The target is glutathione S-transferase GST-4.5: MLTLYLAPGSSSMAAHIALHEVGSAFEARPLSFRRRENRTPEYLALNPEGKVPTLLIDGRPLTEVAAILFYLARSYPGAGLLPQDAEGEAQAVSWMSFAAATLHPARRQGLEHAAAVYGMADRRMAGRSWVLTSYSIADIHLFRLFWRLNTSLRPPTGIFPNLTAHYDRMLARPAVQRTIEAEAAIGYELPA

The starting design is a 64-residue minibinder: MTFEERIYESLNPEDQKVFIEMMKIFEEIGDADEALKKVYKLMADRSPEARKKLEDVILEIEFG

Predicted starting complex, target first:
């Protein structure tokens, strides 16, 4: 029994997409940060930082986007979301570490800094359809980060041609479409 | 300009003082629950518009 605690458009979107990609039954539990539902004693017992996502696996909490993505890919190998060898797994983790430590914080430092950092990621994507040799959880992680960049800082059209091509490829996926529709129906609380 | 800087500049001078104190609370108090309790108390008597702007800063910090 899988349950995802989420807030629309937050980092939890990546976990939400991955759940649709693996095709597992799951329950979505939205939390309103404006109503402080992430700060109740009940939720803090599951996620002491009061953040989303949290995935409940038979009632046991797992936190951190990258860890949740990795768990789902390993638990549902038929979905093909992670290389099966140690080096391939390490390459996915390497990319997601870069994404979490470098790409994620860059947006909050303003457009000039974000453009420099995402420009580096854009150059890495030159000539590639996916972050790794095939579609993986690293692409899901990258998609949510770029979605947030596009919906917040709104960088000028054309400055990230390879990331934009990747983003459009992701938007064509039914799992991504389903996630975006569901989260829009719940409603965004994200700052303008 | 960062989101936080835009919000600060959009506030009247009295609410700018509240913004500064809010950011100080987050900087000085490591326990997130303690810090949030103080911040919500601090902004409780601000106008609805000012509270929304200050809450948006909190959400920007929390959502990441």
């Amino acid at each position: 029994m899988l349950t995802l605690y989420l807030a629309p458009g937050s980092s939890s979107m990546a976990a939400h997409i991955a759940l649709h990609e693996v095709g597992s039954a799951f329950e979505a539990r939205p939390l309103s940060f404006r109503r402080r539902e992430n700060r109740t004693p009940e939720y803090l017992a599951l996620n002491p930082e009061g953040k989303v996502p949290t995935l409940l696996i038979d009632g046991r909490p797992l936190t951190e986007v990258a860890a949740i993505l990795f768990y789902l890919a390993r638990s549902y190998p038929g979905a093909g979301l992670l290389p099966q060898d140690a080096e391939g797994e390490a390459q996915a983790v390497s990319w997601m570490s870069f994404a979490a430590a470098t790409l994620h914080p860059a947006r909050r430092q303003g457009l000039e800094h974000a453009a420099a950092v995402y420009g580096m990621a854009d150059r890495r994507m030159a000539g590639r359809s996916w972050v790794l040799t095939s579609y993986s959880i690293a692409d899901i992680h990258l998609f949510r980060l770029f979605w947030r960049l596009n919906t917040s800082l709104r960088p000028p059209t054309g400055i990230f041609p390879n990331l934009t091509a990747h983003y459009d490829r992701m938007l064509a996926r039914p799992a991504v479409q389903r996630t975006i529709e569901a989260e829009a129906a719940i409603g965004y609380e994200l700052p303008a | 300009m960062t989101f936080e800087e835009r919000i600060y500049e959009s506030l009247n001078p009295e609410d700018q003082k509240v913004f500064i104190e809010m950011m100080k609370i987050f900087e000085e108090i490591g326990d997130a629950d303690e810090a949030l309790k103080k911040v919500y108390k601090l902004m409780a008597d601000r106008s609805p518009e000012a509270r929304k702007k200050l809450e948006d800063v909190i959400l920007e910090i929390e959502f990441g």

The site on the target is rich in positive charge, with Arg34, Arg36 and Arg39 on a loop and Arg107, Arg108, Arg144 and Arg148 on helices. The target's Phe33, Leu190 and Pro191 offer nonpolar surface.

All structures and binding effects here are model predictions, and experiments might tell a different story. Each mutant is built from, and compared with, the best design so far, initially the starting design. Replaced residues always belong to the binder, and the partners they touch belong to the target.

## Mutant 1

What do R6Q, Y40S, E55Y and L59D do together? Arg6 hydrogen-bonds to the Ala192 backbone, Tyr40 rests on Arg36, Glu55 pairs with Arg34, and Leu59 packs against Phe33, Arg34 and Pro191.

Result: The calculation strongly disfavors this mutant and finds no reliable pose. Putting a charge against nonpolar surface at position 59 may be part of the cost.

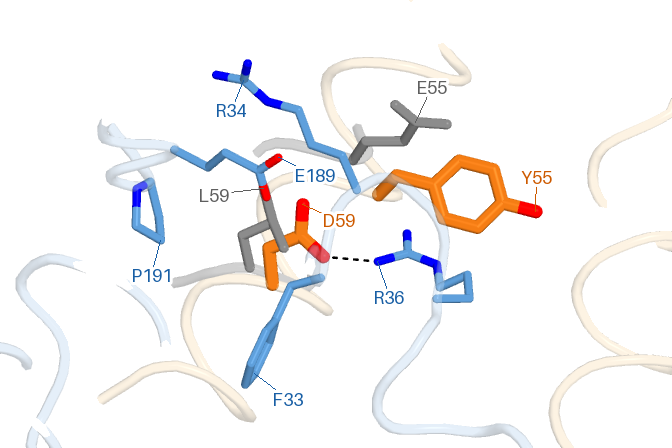
L59D and E55Y near target Phe33, Arg34 and Pro191, with old side chains gray, new ones orange and target residues blue. Here and below, any dashes link polar atoms that lie close in one sampled model; some don't hold up in repeat predictions, and the text doesn't count them.

## Mutant 2

How does the binder take E4D, A32G, L36P and E60K? Glu4 forms a salt bridge with Arg108, and Glu60 with Arg107 and Arg148. Leu36 leans on Arg39, which Ala32 only grazes.

Result: The set is computed to be unfavorable, with an uncertain pose. Lysine would plausibly repel the arginines, while glycine and proline tend to destabilize helices.

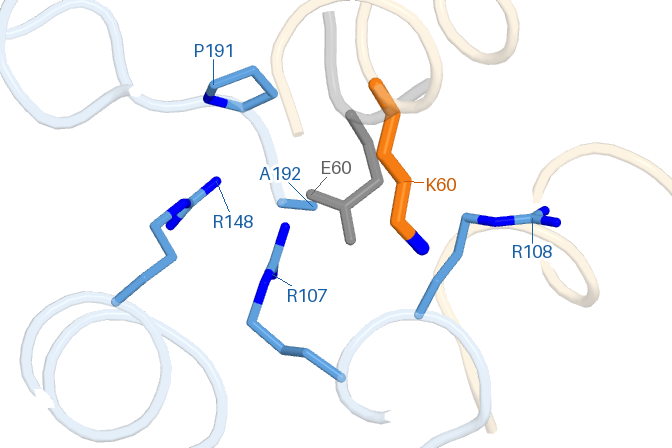
E60K beside target Arg107, Arg108 and Arg148.

## Mutant 3

What about D33E, L59Q, E60Q and I61V? Asp33 pairs with Arg39, Leu59 covers Phe33 and Pro191, Glu60 bridges Arg107 and Arg148, and Ile61 brushes Arg108.

Result: This mutant is disfavored by the calculation, which cannot place it confidently. The glutamines remove a charge and a nonpolar side chain, and either loss could matter.

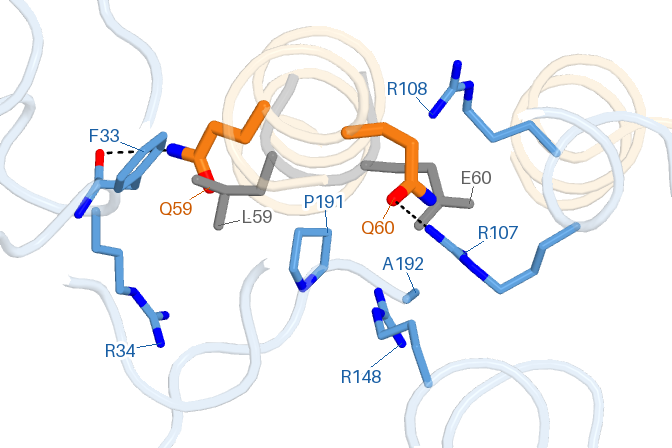
E60Q and L59Q with target Phe33, Arg107 and Arg148.

## Mutant 4

What follows from T2Q, D56Q, E60D and G64W? Thr2 touches Gln109, Asp56 meets Arg34 and Pro191, and Glu60 pairs with Arg107 and Arg148. The terminal Gly64 lightly contacts His104, Arg107, Arg108 and Arg144.

Result: The combination is computed to be highly unfavorable, and no dependable pose emerges. Tryptophan may be too bulky for this polar spot.

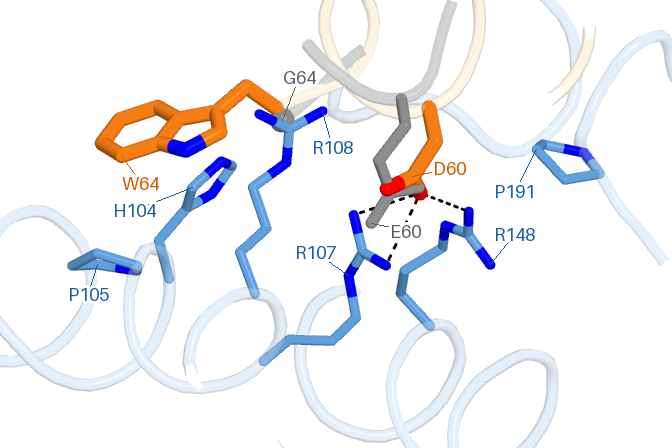
E60D and G64W near target His104, Arg107 and Arg148.

## Mutant 5

How do E4K, D33A, K52R and I61V fare? Glu4 and Asp33 form salt bridges with Arg108 and Arg39 respectively. Lys52 sits near the like-charged Arg34, and Ile61 skims Arg108.

Result: The calculation disfavors them. Lys4 and Ala33 make no lasting contact, while Arg52 just reaches Arg34 and Val61 just reaches Lys51. The lost salt bridges probably outweigh a new hydrogen bond from binder Tyr40 to target Arg36.

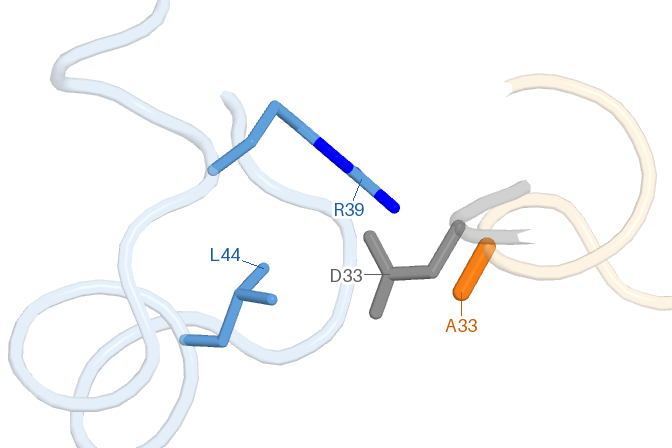
D33A beside target Arg39 and Leu44.

## Mutant 6

What happens with Y40R, E55D, D56E and I61L? Tyr40 lies against Arg36, Glu55 and Asp56 both pair with Arg34, and Ile61 is at the edge of Arg108.

Result: This mutant is computed to be unfavorable. Asp55 switches to Arg36, Glu56 keeps Arg34 and gains Ala192, and Leu61 changes little. Arg40 now puts positive charge beside Arg36, and binder Arg6 loses its hydrogen bond to Ala192, which may offset the gains.

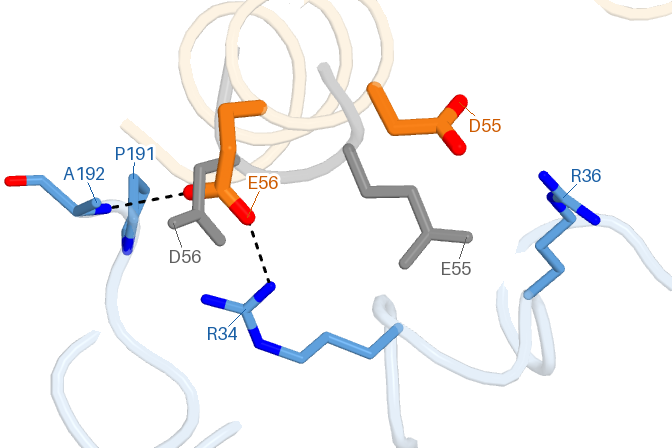
D56E and E55D with target Arg34, Arg36 and Ala192.

## Mutant 7

What is the effect of D33E, Y40F, K52Y and L59F? Asp33 pairs with Arg39, Tyr40 packs against Arg36, Lys52 is close to Arg34, and Leu59 contacts Phe33, Arg34 and Pro191.

Result: The calculation is about neutral, so the starting design stays. Glu33 and Phe40 keep their partners, Tyr52 settles on Arg34, and Phe59 covers Phe33, Leu190 and Pro191. Largely preserving the chemistry probably explains the tolerance.

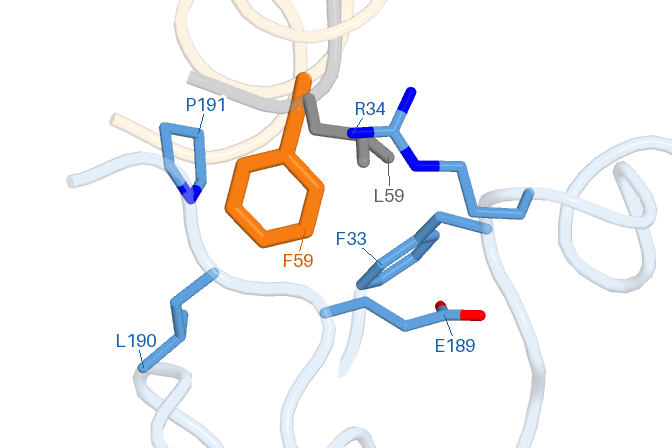
L59F against target Phe33, Leu190 and Pro191.

## Mutant 8

Where do D33W, K52Y, F63V and G64T lead? Asp33 pairs with Arg39, and Lys52 neighbors Arg34. In the binder's tail, Phe63 packs against Ala7, Ser10, Phe33, Glu189 and Leu190, while Gly64 grazes His104 and nearby arginines.

Result: The mutant is disfavored by the calculation, and its placement is doubtful. Giving up the salt bridge to Arg39 is one possible cause.

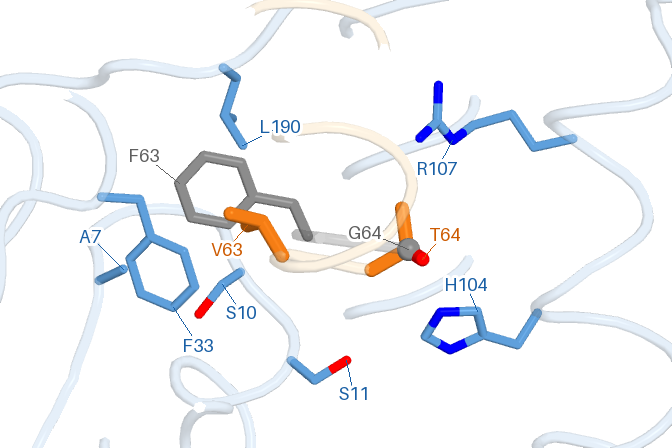
F63V and G64T near target Phe33, His104 and Leu190.

## Mutant 9

What do F3L, E55W, L59V and E62N bring? Phe3 rests on Pro191, Glu55 pairs with Arg34, and Leu59 packs beside Phe33. Glu62 also touches Phe33 and hydrogen-bonds to Asn38.

Result: They are computed to be very unfavorable, with no trustworthy pose. Smaller side chains at positions 3 and 59 may leave the nonpolar patch poorly covered.

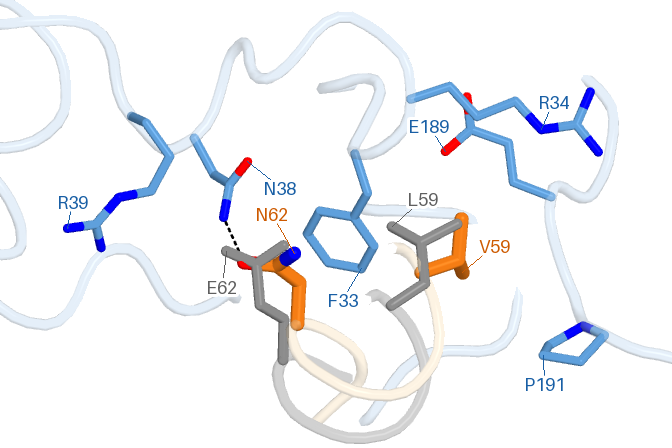
L59V and E62N with target Phe33, Arg34 and Asn38.

## Mutant 10

How about A32M, V39A, E60D and G64N? Ala32 hardly reaches Arg39, and Val39 has no regular partner. Glu60 bridges Arg107 and Arg148, and Gly64 sits loosely by His104, Arg107, Arg108 and Arg144.

Result: The calculation favors this mutant, and all four replacements carry forward. Met32 packs against Arg39, while Ala39 stays off the interface. Asp60 keeps the salt bridges and adds a backbone hydrogen bond to Arg107. Asn64 hydrogen-bonds with His104, Arg107 and Arg144.

A better anchored tail is a likely contributor. E60D also appeared in mutant 4, so it guarantees no gain.

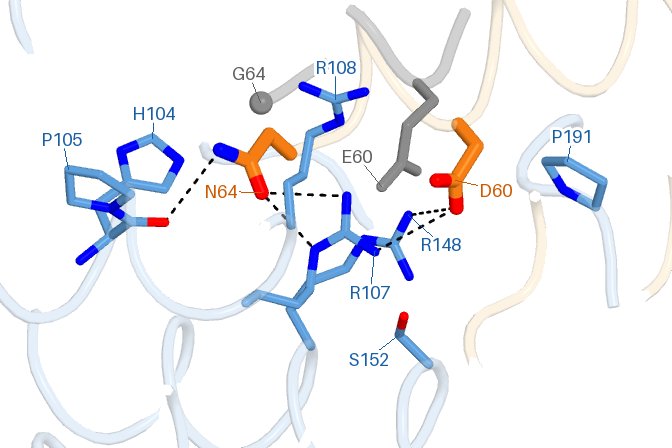
G64N and E60D among target His104, Arg107 and Arg148.

## Mutant 11

What comes of E4V, Y40M, E62R and N64T? In the updated design, Glu4 pairs with Arg108, Tyr40 hydrogen-bonds to Arg36, and Glu62 meets Phe33 and Arg36. Asn64 bonds with His104, Arg107 and Arg144.

Result: These replacements are heavily disfavored by the calculation, and the pose is unresolved. Removing acids and adding an arginine probably suits this positive site badly.

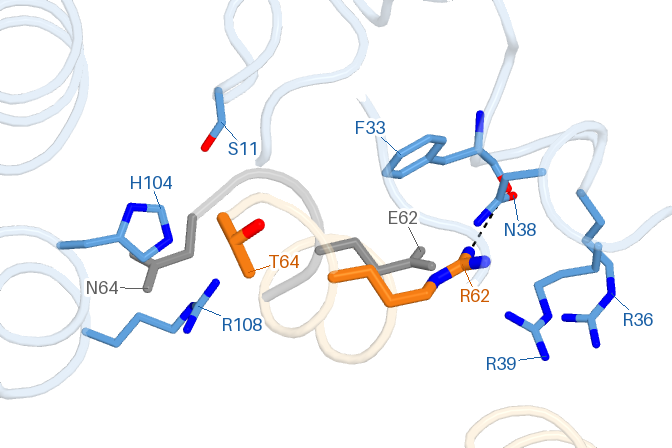
N64T and E62R near target Arg36 and His104.

## Mutant 12

How do F3T, L36Y, I58M and L59P play out? Phe3 packs against Pro191 and Ala192, Leu36 against Arg36 and Arg39, and Leu59 against Phe33 and Pro191. Ile58 brushes Arg36.

Result: The mutant is computed to be markedly unfavorable and has no convincing pose. Proline could distort the binder's fourth helix, which supplies much of the interface.

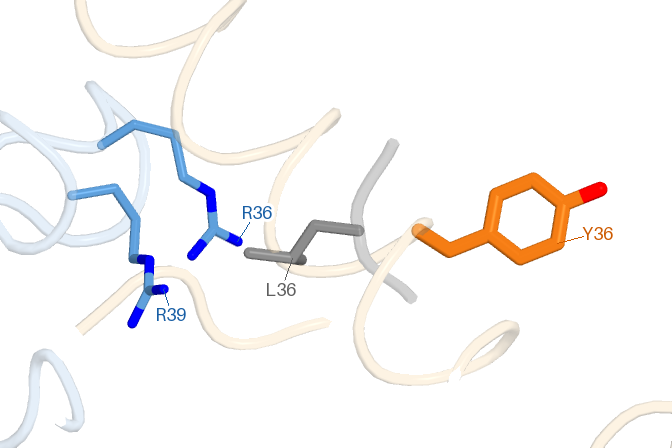
L36Y by target Arg36 and Arg39, overlaid on the earlier design's pose.

## Mutant 13

What changes with F3W, R6L, I61K and E62D? Phe3 lies on Pro191 and Ala192, Arg6 is near the like-charged Arg154, Ile61 packs against Arg108, and Glu62 contacts Phe33 and Arg36.

Result: The calculation disfavors the set by a wide margin, without settling on a pose. Lys61 may be repelled by Arg108, though its effect is not isolated.

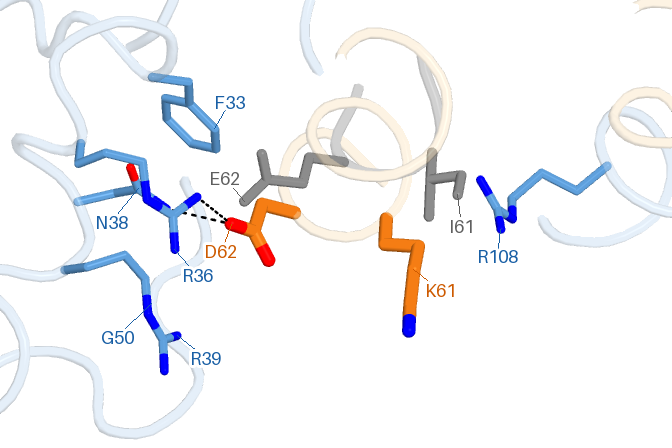
E62D and I61K with target Phe33, Arg36 and Arg108.

## Mutant 14

What do R6Y, Y40P, I61V and F63V add up to? Arg6 neighbors Arg154, Tyr40 bonds to Arg36, and Ile61 leans on Arg108. Phe63 packs against Ala7, Ser10, Phe33 and Leu190, and its backbone bonds to Arg144 and Arg148.

Result: This mutant is computed to be strongly unfavorable, and its position is uncertain. A proline in the binder's third helix is one suspect.

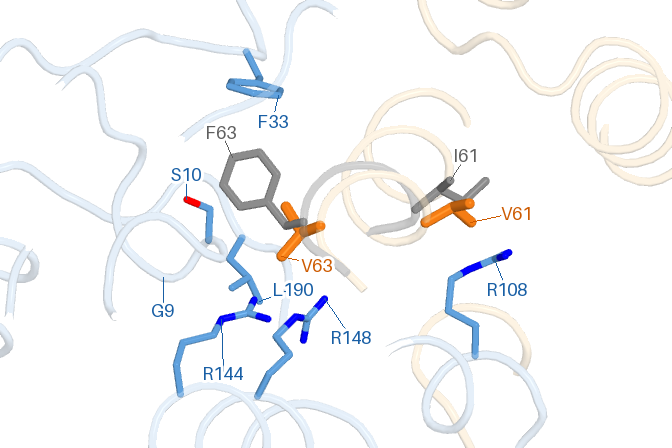
F63V and I61V near target Phe33, Arg108 and Leu190, overlaid on the earlier design's pose.

## Mutant 15

How does the binder respond to F19L, E62I, F63V and N64D? Phe19 has no stable target contact. Glu62 meets Phe33 and Arg36, Phe63 lies among Ala7, Ser10, Phe33 and Leu190, and Asn64 bonds with His104, Arg107 and Arg144.

Result: The mutant is strongly favored by the calculation and becomes the best design so far, keeping all four replacements. Leu19 remains off the interface. Ile62 and Val63 pack against Phe33, and Val63 also against Leu190. Asp64 hydrogen-bonds to His104 and, through its backbone, to Ser11 and Arg144. Binder Met1 gains a backbone bond with target Leu111, although binder Asp56 loses its salt bridge to Arg34.

Nonpolar packing beside an acidic tip plausibly suits this surface. F63V was also in disfavored mutants 8 and 14, so its value may depend on the accompanying replacements.

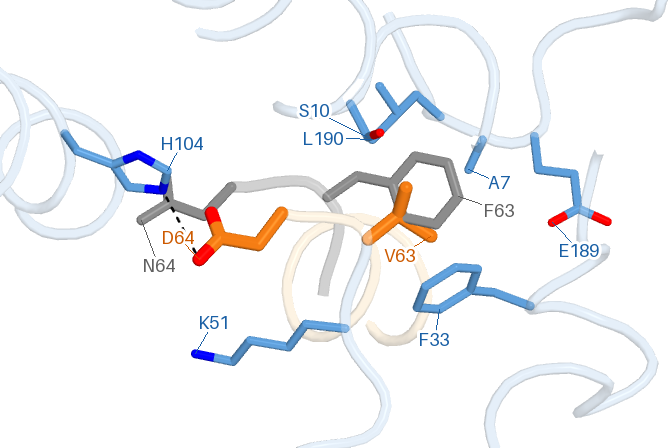
N64D and F63V with target Phe33, His104 and Leu190.

## Mutant 16

What about E4D, D33N, E55K and D60N? Glu4 pairs with Arg108, Asp33 with Arg39, Glu55 with Arg34, and Asp60 with Arg107, Arg108 and Arg148.

Result: The change is computed to be highly unfavorable, with no credible pose. Neutralizing or reversing these acids likely erodes the charge match with the target.

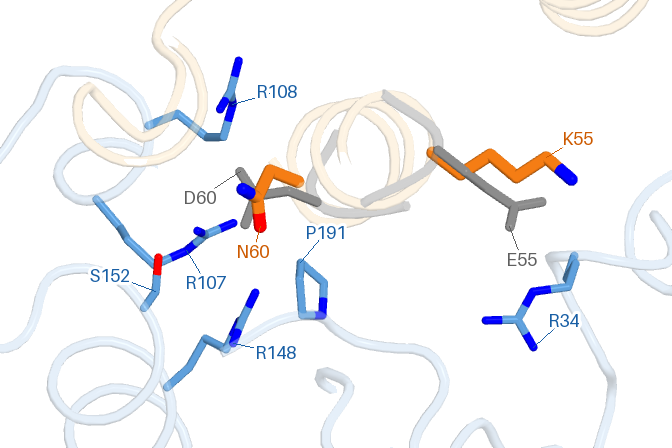
D60N and E55K near target Arg34, Arg107 and Arg148, overlaid on the earlier design's pose.

## Mutant 17

What do T2I, R6I, L36I and K37A do? Thr2 packs against Gln109 and Gly110. Arg6, though near Arg154, hydrogen-bonds to the backbones of Ser152 and Ala192. Leu36 grazes Arg36 and Arg39, and Lys37 grazes Arg36.

Result: The calculation strongly disfavors this mutant. Ile2 keeps its partners and Ile36 packs against Arg36, but Ile6 and Ala37 make no consistent contact, and binder Met32 leaves target Arg39. Losing the Arg6 hydrogen bonds may be an important cost.

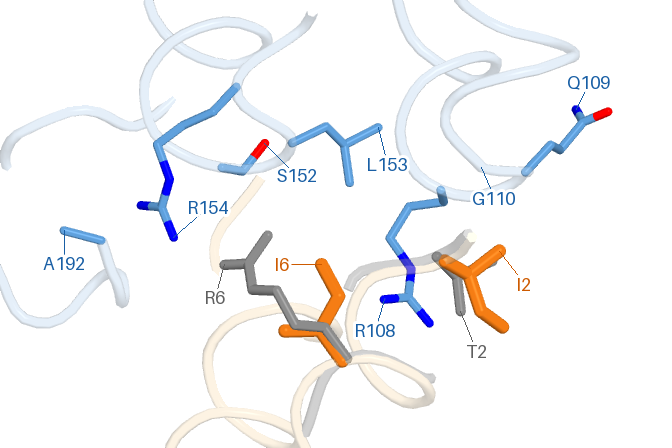
T2I and R6I with target Gln109, Ser152 and Ala192.

## The overall design

Mutant 15 is the best overall, strongly favored over the start and with a confidently predicted interface. It carries F19L, A32M, V39A, E60D, E62I, F63V and G64D.

Its sequence is: MTFEERIYESLNPEDQKVLIEMMKIFEEIGDMDEALKKAYKLMADRSPEARKKLEDVILDIIVD

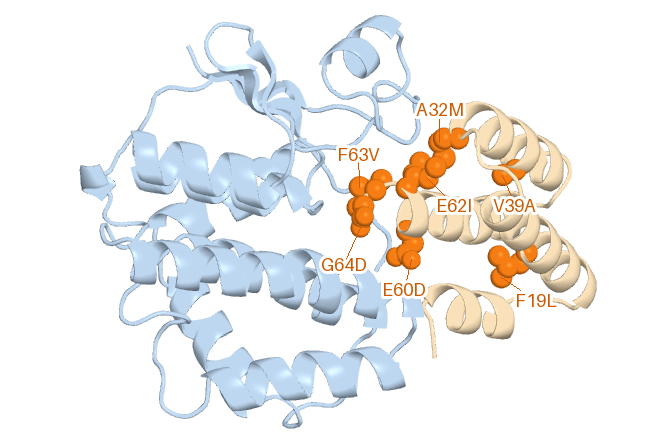
The final complex, with the target pale blue, the binder pale orange and side chains that differ from the start as orange spheres.

## What this target wants

Because replacements always came in groups, advice on single positions is inference. The predictions favor acids facing the target's arginines: binder Glu4 at Arg108, Asp33 at Arg39, Glu55 at Arg34, and Asp60 among Arg107, Arg108 and Arg148. They also favor a small polar residue at binder position 64, with aspartate in the best design, bonding near target His104 and Arg144.

Nonpolar side chains suit the rest: binder Leu59, Ile62 and Val63 around target Phe33, Phe3 on Pro191, and Met32 along Arg39. Phenylalanine also appears tolerated at position 59. Binder Arg6 seems worth keeping for its hydrogen bonds to the target backbone.

The predictions disfavor mutants that add positive charge beside the arginines, neutralize the acids at positions 4, 33, 55 or 60, put proline in a helix, or make position 59 smaller or polar.